# Designing a nanobody against a Pseudomonas DUF2945 protein

The target is a DUF2945 domain-containing protein from an unclassified Pseudomonas.

Target sequence: MAHAFKVGDHVRWNSDVGHVVGVVTKVHIKDTEFMGRHRPASKDAPQYEVKSDKTGHLALHKEEALEKVRA

Starting nanobody, numbered sequentially along the chain: QVQLQESGGGLVAAGGSLRLSCAASGNVSRILIYGWYRQAPGKERELVASIDSDGDTVYADSVKGRFTISRDNAKNTVYLAMASLKPEDTAVYYCAAAYDADYSGDNTDSDFEIYWGQGTQVTVSS

The predicted pose of the binder on its target:
């Protein structure tokens, strides 16, 4: 069992403007780079790219920051 | 939230120089990393350079030795000094910020939001 969310899942997370709802666009289960910097990721600690439904704004979150919501 | 505003783009001859600026406003104390990206027509947006709060820099191989990223914390401004410009540097250049999104208080550096400026065109004529 590698990770709780997959591409296409609808999720909720916190932002400056409160809770936002969006979709998982990428799941990183291996170390990745952002702005040229290594970000640890594994099957047990994946990194998720998410996109806000309302604004299209991208965020990168650990699994614990996300909650699955009804599609 | 933060806003990013680029300036300094334009038309320049090959071999020439430009300096781009990106002024940040809003809750700037939460910005972890500033970056410059570029996007040429028909290509994906690519990282050019980034600088973190400790002053550590990263550059794309294609610009190493020609471009320098720097920041002025008093002005909340990041710069990209571009020298020895080539036609292949032609692109829209975007300022980007990695914004601390850890609202739970656990204070891990794994949660962030990505903010973008509107872009500034750099055109290098051959």
């Amino acid at each position: 069992m590698a990770h709780a969310f997959k591409v296409g899942d609808h999720v909720r997370w916190n932002s400056d403007v409160g809770h936002v709802v969006g979709v998982v666009t990428k799941v990183h289960i291996k170390d990745t780079e952002f702005m040229g910097r290594h970000r640890p990721a594994s099957k047990d600690a994946p990194q998720y790219e998410v996109k806000s439904d309302k604004t299209g704004h991208l965020a990168l979150h650990k699994e614990e920051a996300l909650e699955k919501v009804r599609a | 939230q933060v806003q990013l505003q680029e300036s300094g783009g334009g038309l320049v001859a090959a071999g020439g120089s430009l300096r781009l600026s990106c002024a940040a406003s809003g809750n700037v104390s939460r910005i972890l990393i500033y970056g410059w990206y570029r996007q040429a027509p028909g290509k994906e947006r690519e990282l050019v350079a980034s600088i973190d709060s400790d002053g550590d820099t990263v550059y794309a191989d294609s610009v190493k030795g020609r471009f320098t990223i720097s920041r002025d914390n008093a002005k909340n401004t990041v710069y990209l000094a571009m020298a020895s410009l080539k036609p292949e540097d032609t692109a829209v250049y975007y300022c980007a910020a990695a914004y601390d999104a850890d609202y739970s208080g656990d204070n891990t550096d794994s949660d962030f939001e990505i903010y973008w400026g509107q872009g500034t065109q750099v055109t290098v004529s051959s």

Every structure here, and every gain, loss or tie, is a computed estimate rather than a measurement.

## Trial 1: I to A at position 33, S to P at 110, F to A at 112

Problem: I33 in CDR1 rests on target M35 and R37. In CDR3, S110 grazes the target, while F112 packs against target F34, R39 and L60. Is this variant a stronger binder?

Solution: No, it is predicted to be weaker, and has no reliable pose. Shrinking two hydrophobic side chains probably costs packing.

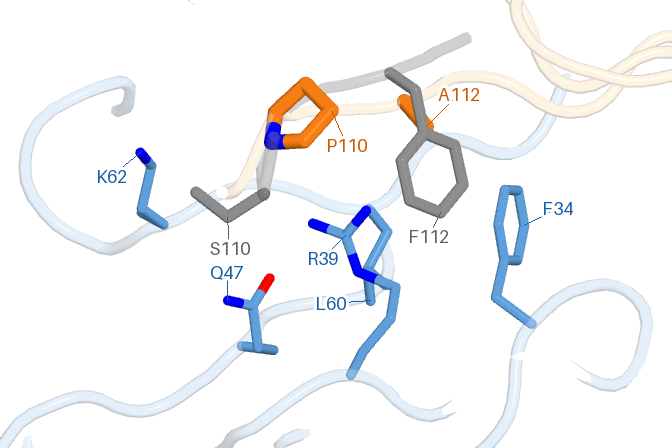
Changes at 112 and 110 near target F34, R39 and L60, with old side chains gray, new ones orange and target residues blue. Throughout, dashed lines are the polar contacts of just the one model drawn; a bond that most other predictions lack is treated as absent in the text.

## Trial 2: G to F at position 35, D to I at 111

Problem: Binder G35 brushes target M35. D111 lies against target H61 and K62, hydrogen bonding to the latter's backbone. What's the likely effect?

Solution: Likely a large loss in binding, with no dependable pose. Isoleucine cannot replace that side-chain hydrogen bond, and phenylalanine may crowd its site.

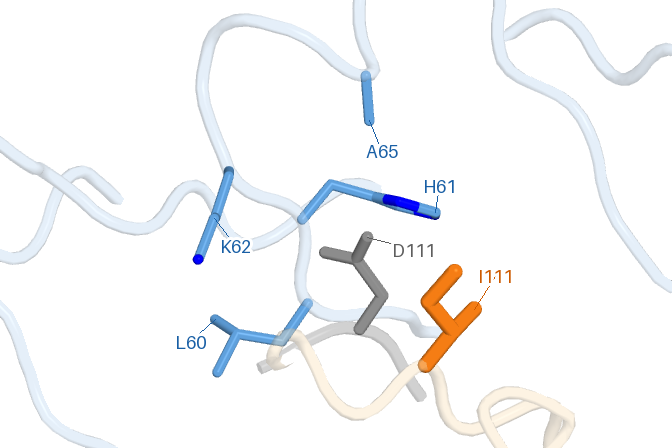
D to I at 111, beside target H61 and K62.

## Trial 3: D to G at position 56, A to P at 97, Y to L at 115

Problem: The backbone of D56 in CDR2 bonds to target R37, A97 skims target M35, and Y115 leans on target H57. Is the target held more firmly than by the running best?

Solution: No, less firmly, the prediction says. The pose is uncertain, though glycine and proline could both disturb the backbone.

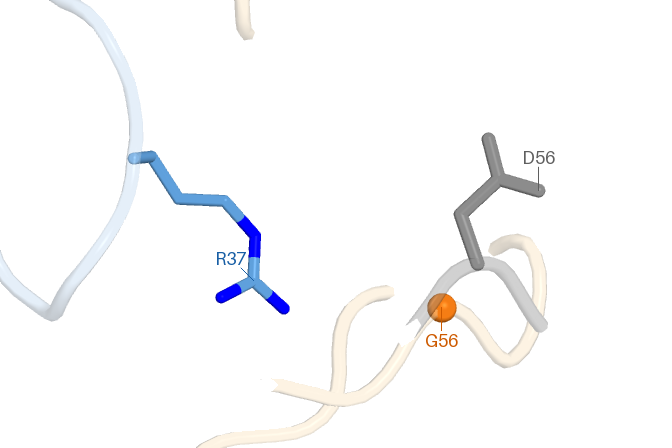
D to G at 56, beside target R37.

## Trial 4: I to Q at position 33, I to E at 51

Problem: I33 covers target M35 and R37, while I51 hardly reaches that arginine. What is the predicted consequence for binding?

Solution: None, so the starting design stays. Q33 packs on target M35 and bonds to its backbone, perhaps offsetting the lost R37 contact. E51 finds no lasting partner.

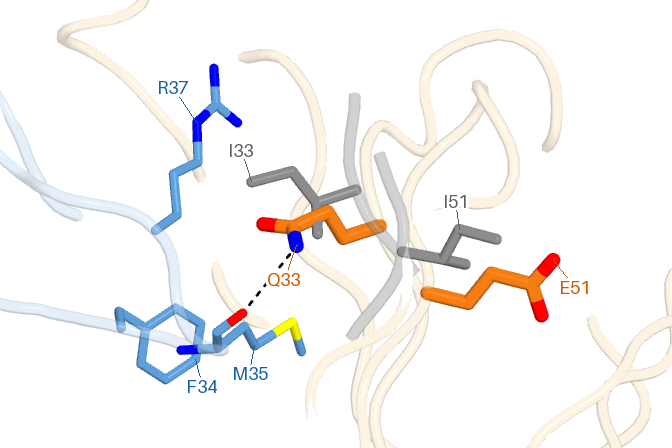
Changes at 33 and 51, near target M35 and R37.

## Trial 5: D to N at position 109, S to P at 110, F to Y at 112

Problem: The backbone of D109 bonds to target R39, and S110 makes only glancing contacts. F112 packs on target F34, R39 and L60, pairing backbones with L60. Does this variant bind more strongly?

Solution: Yes, it is predicted to, and it becomes the running best. N109 bonds to target R39 and K62 and touches P40. The backbone of P110 bonds to target R39, and Y112 preserves the aromatic packing. Proline may steady this better-connected loop, but no change is tested alone.

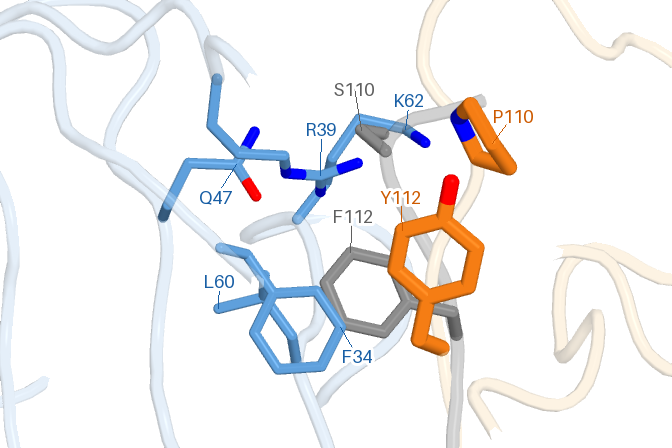
Changes at 112 and 110, among target F34, R39 and L60.

## Trial 6: I to N at position 31, N to D at 109, Y to A at 112

Problem: I31 has no lasting contact, N109 links target R39, P40 and K62, and Y112 sits against target F34, R39 and L60. What effect should we expect?

Solution: Expect a large loss, with no trustworthy pose. Alanine at 112 again accompanies a decline, suggesting that the ring matters.

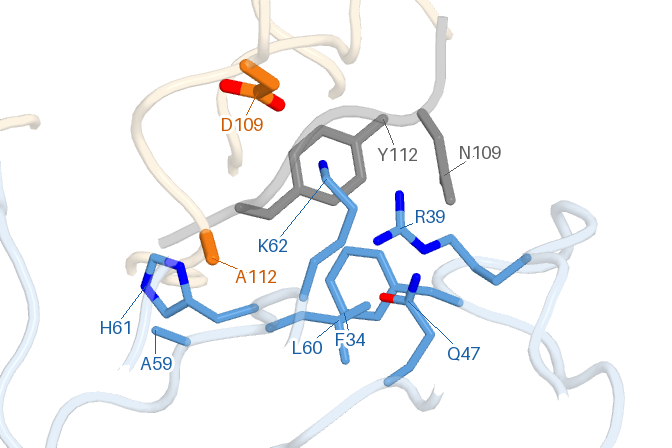
Changes at 112 and 109, overlaid on the earlier pose near target F34, R39 and L60.

## Trial 7: Y to V at position 112, I to A at 114

Problem: Y112 contacts target F34, R39 and L60, and I114 contacts target F34, L58 and A59. Do smaller side chains give a firmer hold?

Solution: No, the modelled hold is looser. Both backbone pairings survive, with target L60 and L58, but V112 packs only on F34 and A114 loses its packing. Backbone bonds apparently need hydrophobic bulk alongside them.

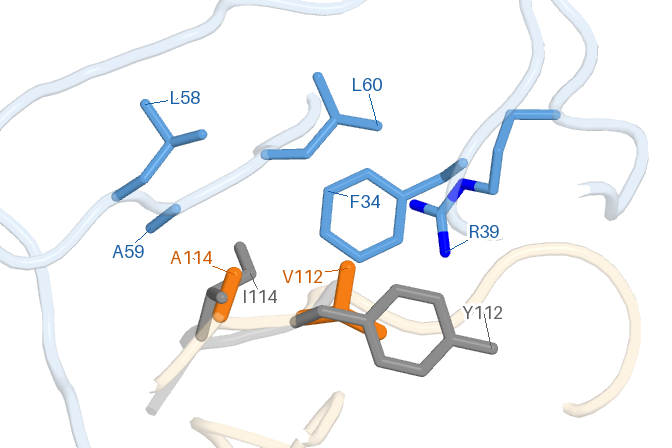
Changes at 112 and 114, facing target F34, L58 and L60.

## Trial 8: D to E at position 111, Y to N at 112

Problem: D111 bonds to target H61 and forms a salt bridge with K62. Y112 covers target F34, R39 and L60. Which word describes the predicted consequence?

Solution: Decline, and a steep one, without a reliable pose. Glutamate keeps the charge but may overreach, while asparagine gives up the ring.

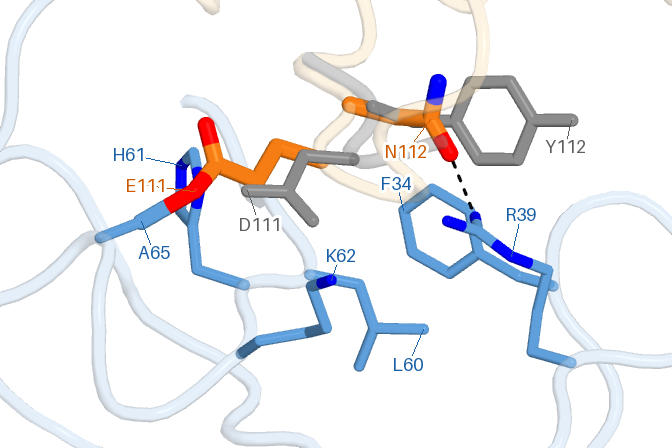
Changes at 112 and 111, near target F34, H61 and K62.

## Trial 9: G to A at position 35, D to F at 52, I to A at 114

Problem: Binder G35 skims target M35, D52 forms a salt bridge with target R37, and I114 packs on target F34, L58 and A59. Is this a stronger binder?

Solution: No, it is predicted to be far weaker. A35 packs on target M35 and F52 on G36 and R37, but the salt bridge goes, as do binder S50's contacts. A114 keeps only target F34, losing its backbone pairing. These losses plausibly outweigh the new packing.

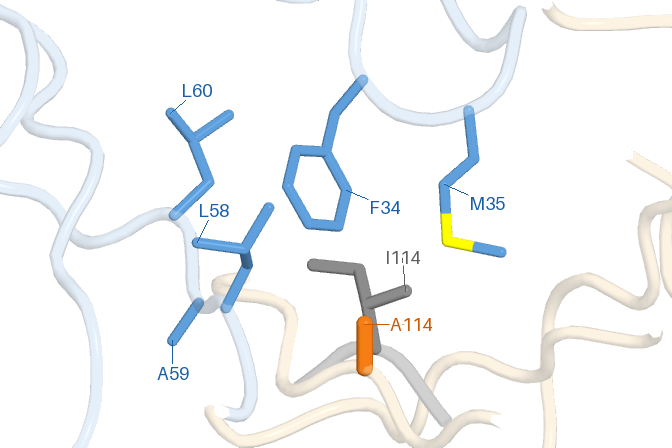
I to A at 114, near target F34, L58 and A59.

## Trial 10: S to L at position 50, D to S at 52, Y to K at 115

Problem: S50 hydrogen bonds to target M35 and R37, D52 pairs with that arginine, and Y115 touches target H57. What's the likely effect?

Solution: Likely a large loss, and the pose is unresolved. Removing two polar partners of target R37 together may be costly.

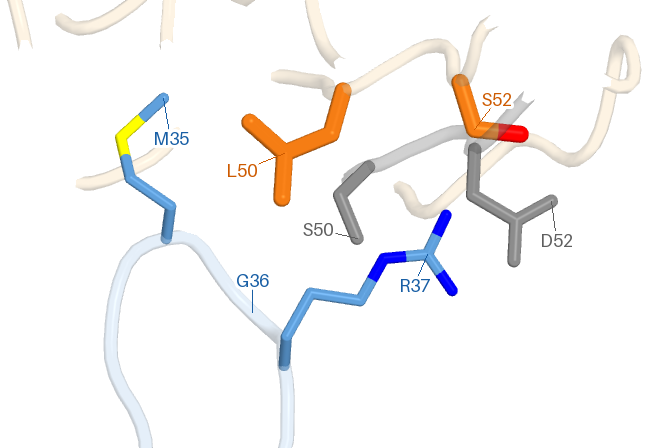
Changes at 50 and 52, beside target M35, G36 and R37.

## Trial 11: Y to F at position 99, A to L at 101

Problem: In CDR3, Y99 packs on target D16 and hydrogen bonds to it, while A101 just reaches target H61. Would you expect a firmer grip than the running best has?

Solution: Yes, the computed grip is firmer, and both changes carry forward. F99 keeps the packing without the hydrogen bond. L101 settles on target S15, which binder Y103 leaves. Added hydrophobic cover may explain the gain.

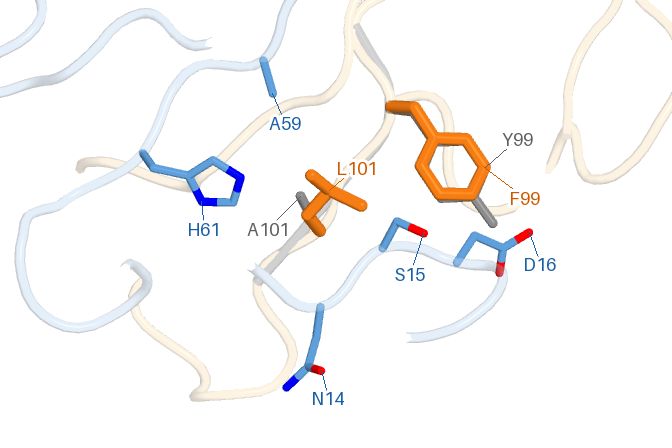
Changes at 101 and 99, near target S15 and D16.

## Trial 12: S to L at position 50, T to D at 108

Problem: S50 bonds to target R37 and the backbone of target M35. T108 now has no stable contact. What is the expected consequence?

Solution: Decline, a large one, with no credible pose. Leucine cannot make serine's side-chain hydrogen bonds, and perhaps nothing here compensates.

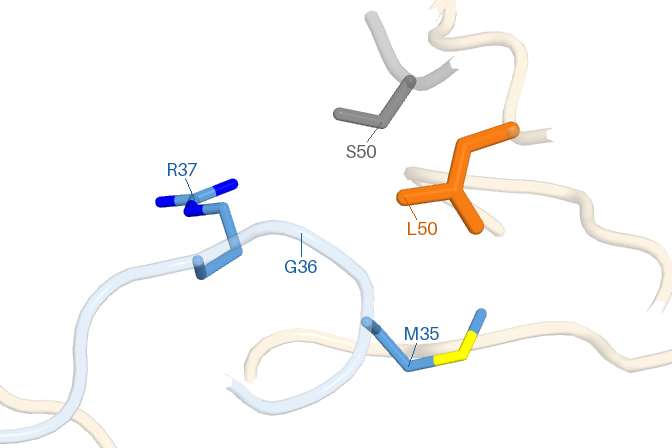
S to L at 50, facing target M35, G36 and R37.

## Trial 13: Y to W at position 34, D to G at 102, D to N at 111

Problem: Binder Y34 brushes target M35, and D102 brushes target K62. D111 bonds to target H61 and pairs with the charge of K62. Is this variant stronger?

Solution: No, it is much weaker in the prediction. W34 remains marginal and G102 makes no steady contact. N111 still touches target H61 and bonds to the K62 backbone, but loses the salt bridge and the H61 hydrogen bond, a plausible cause.

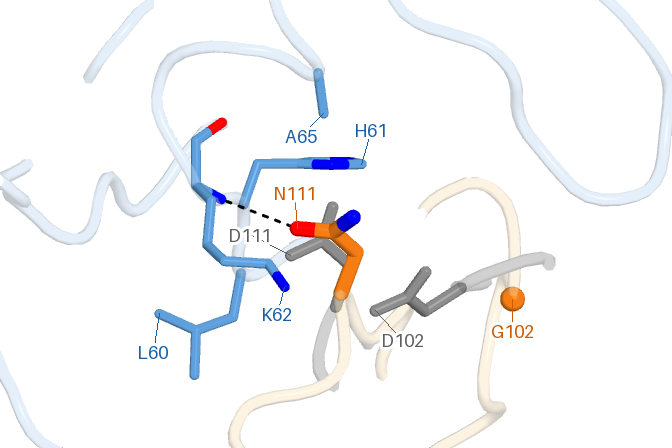
Changes at 111 and 102, near target H61 and K62.

## Trial 14: I to Y at position 51, D to Q at 106

Problem: I51 scarcely meets target R37, and D106 has no regular partner. What is the probable effect?

Solution: Probably a loss in binding. Y51 and Q106 engage the target no more than their predecessors, so the contacts do not explain it.

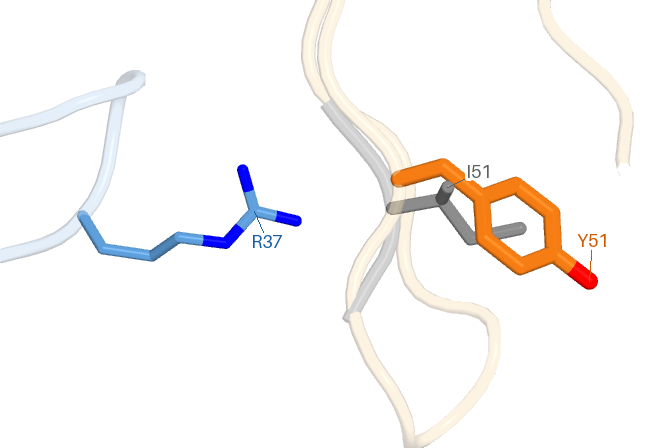
I to Y at 51, near target R37.

## Trial 15: I to F at position 33, S to L at 50, T to D at 108

Problem: I33 packs on target M35 and R37, S50 hydrogen bonds to both, and T108 lacks a steady partner. Is the target bound more firmly?

Solution: Yes, more firmly by prediction, giving a new running best. F33 packs on target M35 and R37, L50 on G36 and R37, and D108 remains free. Binder Y37 now bonds to the target M35 backbone, and D111 adds a salt bridge with target R39.

Only F33 separates this variant from trial 12, so it makes the difference in this setting. Its ring may complete a hydrophobic surface with L50.

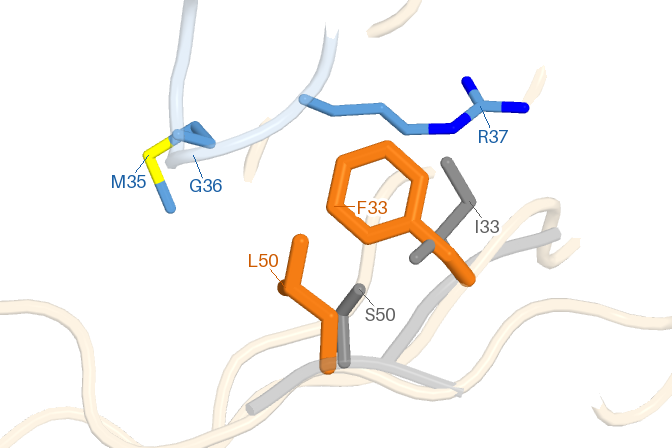
Changes at 50 and 33, against target M35, G36 and R37.

## Trial 16: F to H at position 99, P to Y at 110, E to L at 113

Problem: F99 rests on target D16, and the backbone of P110 bonds to target R39. E113 bonds to target H57 and touches A59. What verdict sums up the predicted consequence?

Solution: Decline, a severe one, with no dependable pose. Losing proline's rigidity or glutamate's hydrogen bond could contribute.

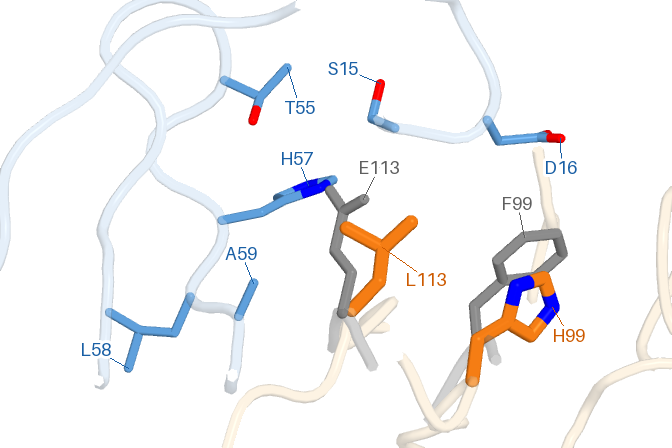
Changes at 113 and 99, overlaid on the earlier pose near target D16, H57 and A59.

## Trial 17: F to Y at position 33, D to G at 111, Y to N at 112

Problem: F33 covers target M35 and R37, D111 bridges target R39 and K62, and Y112 packs on target F34 and L60. Is this a stronger binder?

Solution: No, it is predicted to be far weaker and has no reliable pose. Removing both the charge and the neighboring ring probably undermines CDR3.

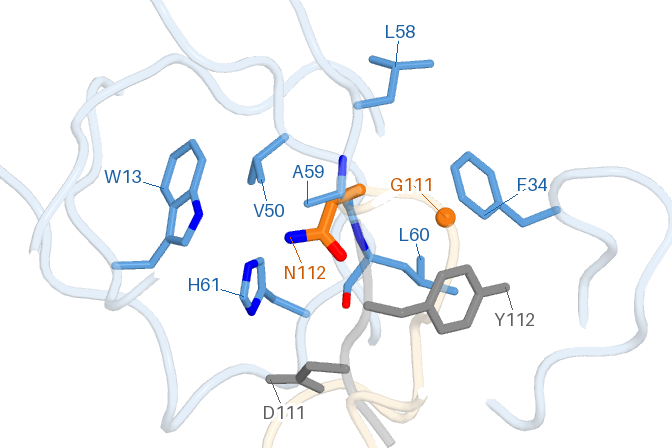
Changes at 112 and 111, overlaid on the earlier pose near target F34, L60 and H61.

## What this target wants

The overall best comes from trial 15 and includes the changes from trials 5 and 11. It is predicted to bind far better than the start, with moderate confidence in its interface.

Final sequence: QVQLQESGGGLVAAGGSLRLSCAASGNVSRILFYGWYRQAPGKERELVALIDSDGDTVYADSVKGRFTISRDNAKNTVYLAMASLKPEDTAVYYCAAAFDLDYSGDNDNPDYEIYWGQGTQVTVSS

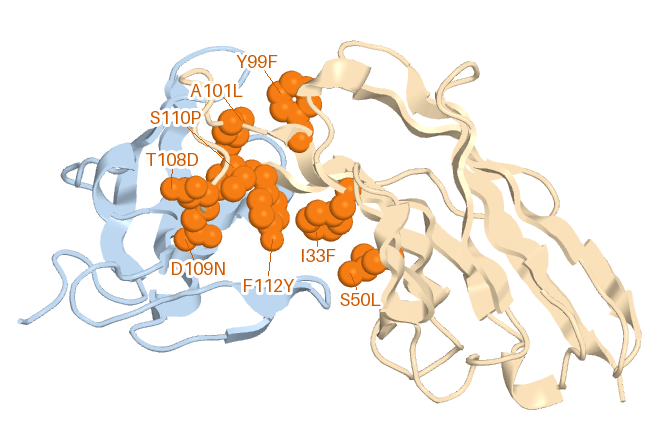
The final complex, with the target pale blue, the binder pale orange and changed side chains as orange spheres.

The predictions favor a CDR3 that pairs backbones with target L58 and L60, with an aromatic ring at 112 and a bulky hydrophobe at 114 against target F34. They favor aspartate at 111, among target R39, H61 and K62, preceded by N109 and P110. Hydrophobic F99 and L101 suit target D16 and S15, while F33 and L50 together cover target M35 through R37.

They argue against shrinking 112 or 114, replacing D111, or introducing L50 without F33. Since every trial combines changes, most of these preferences remain inferences.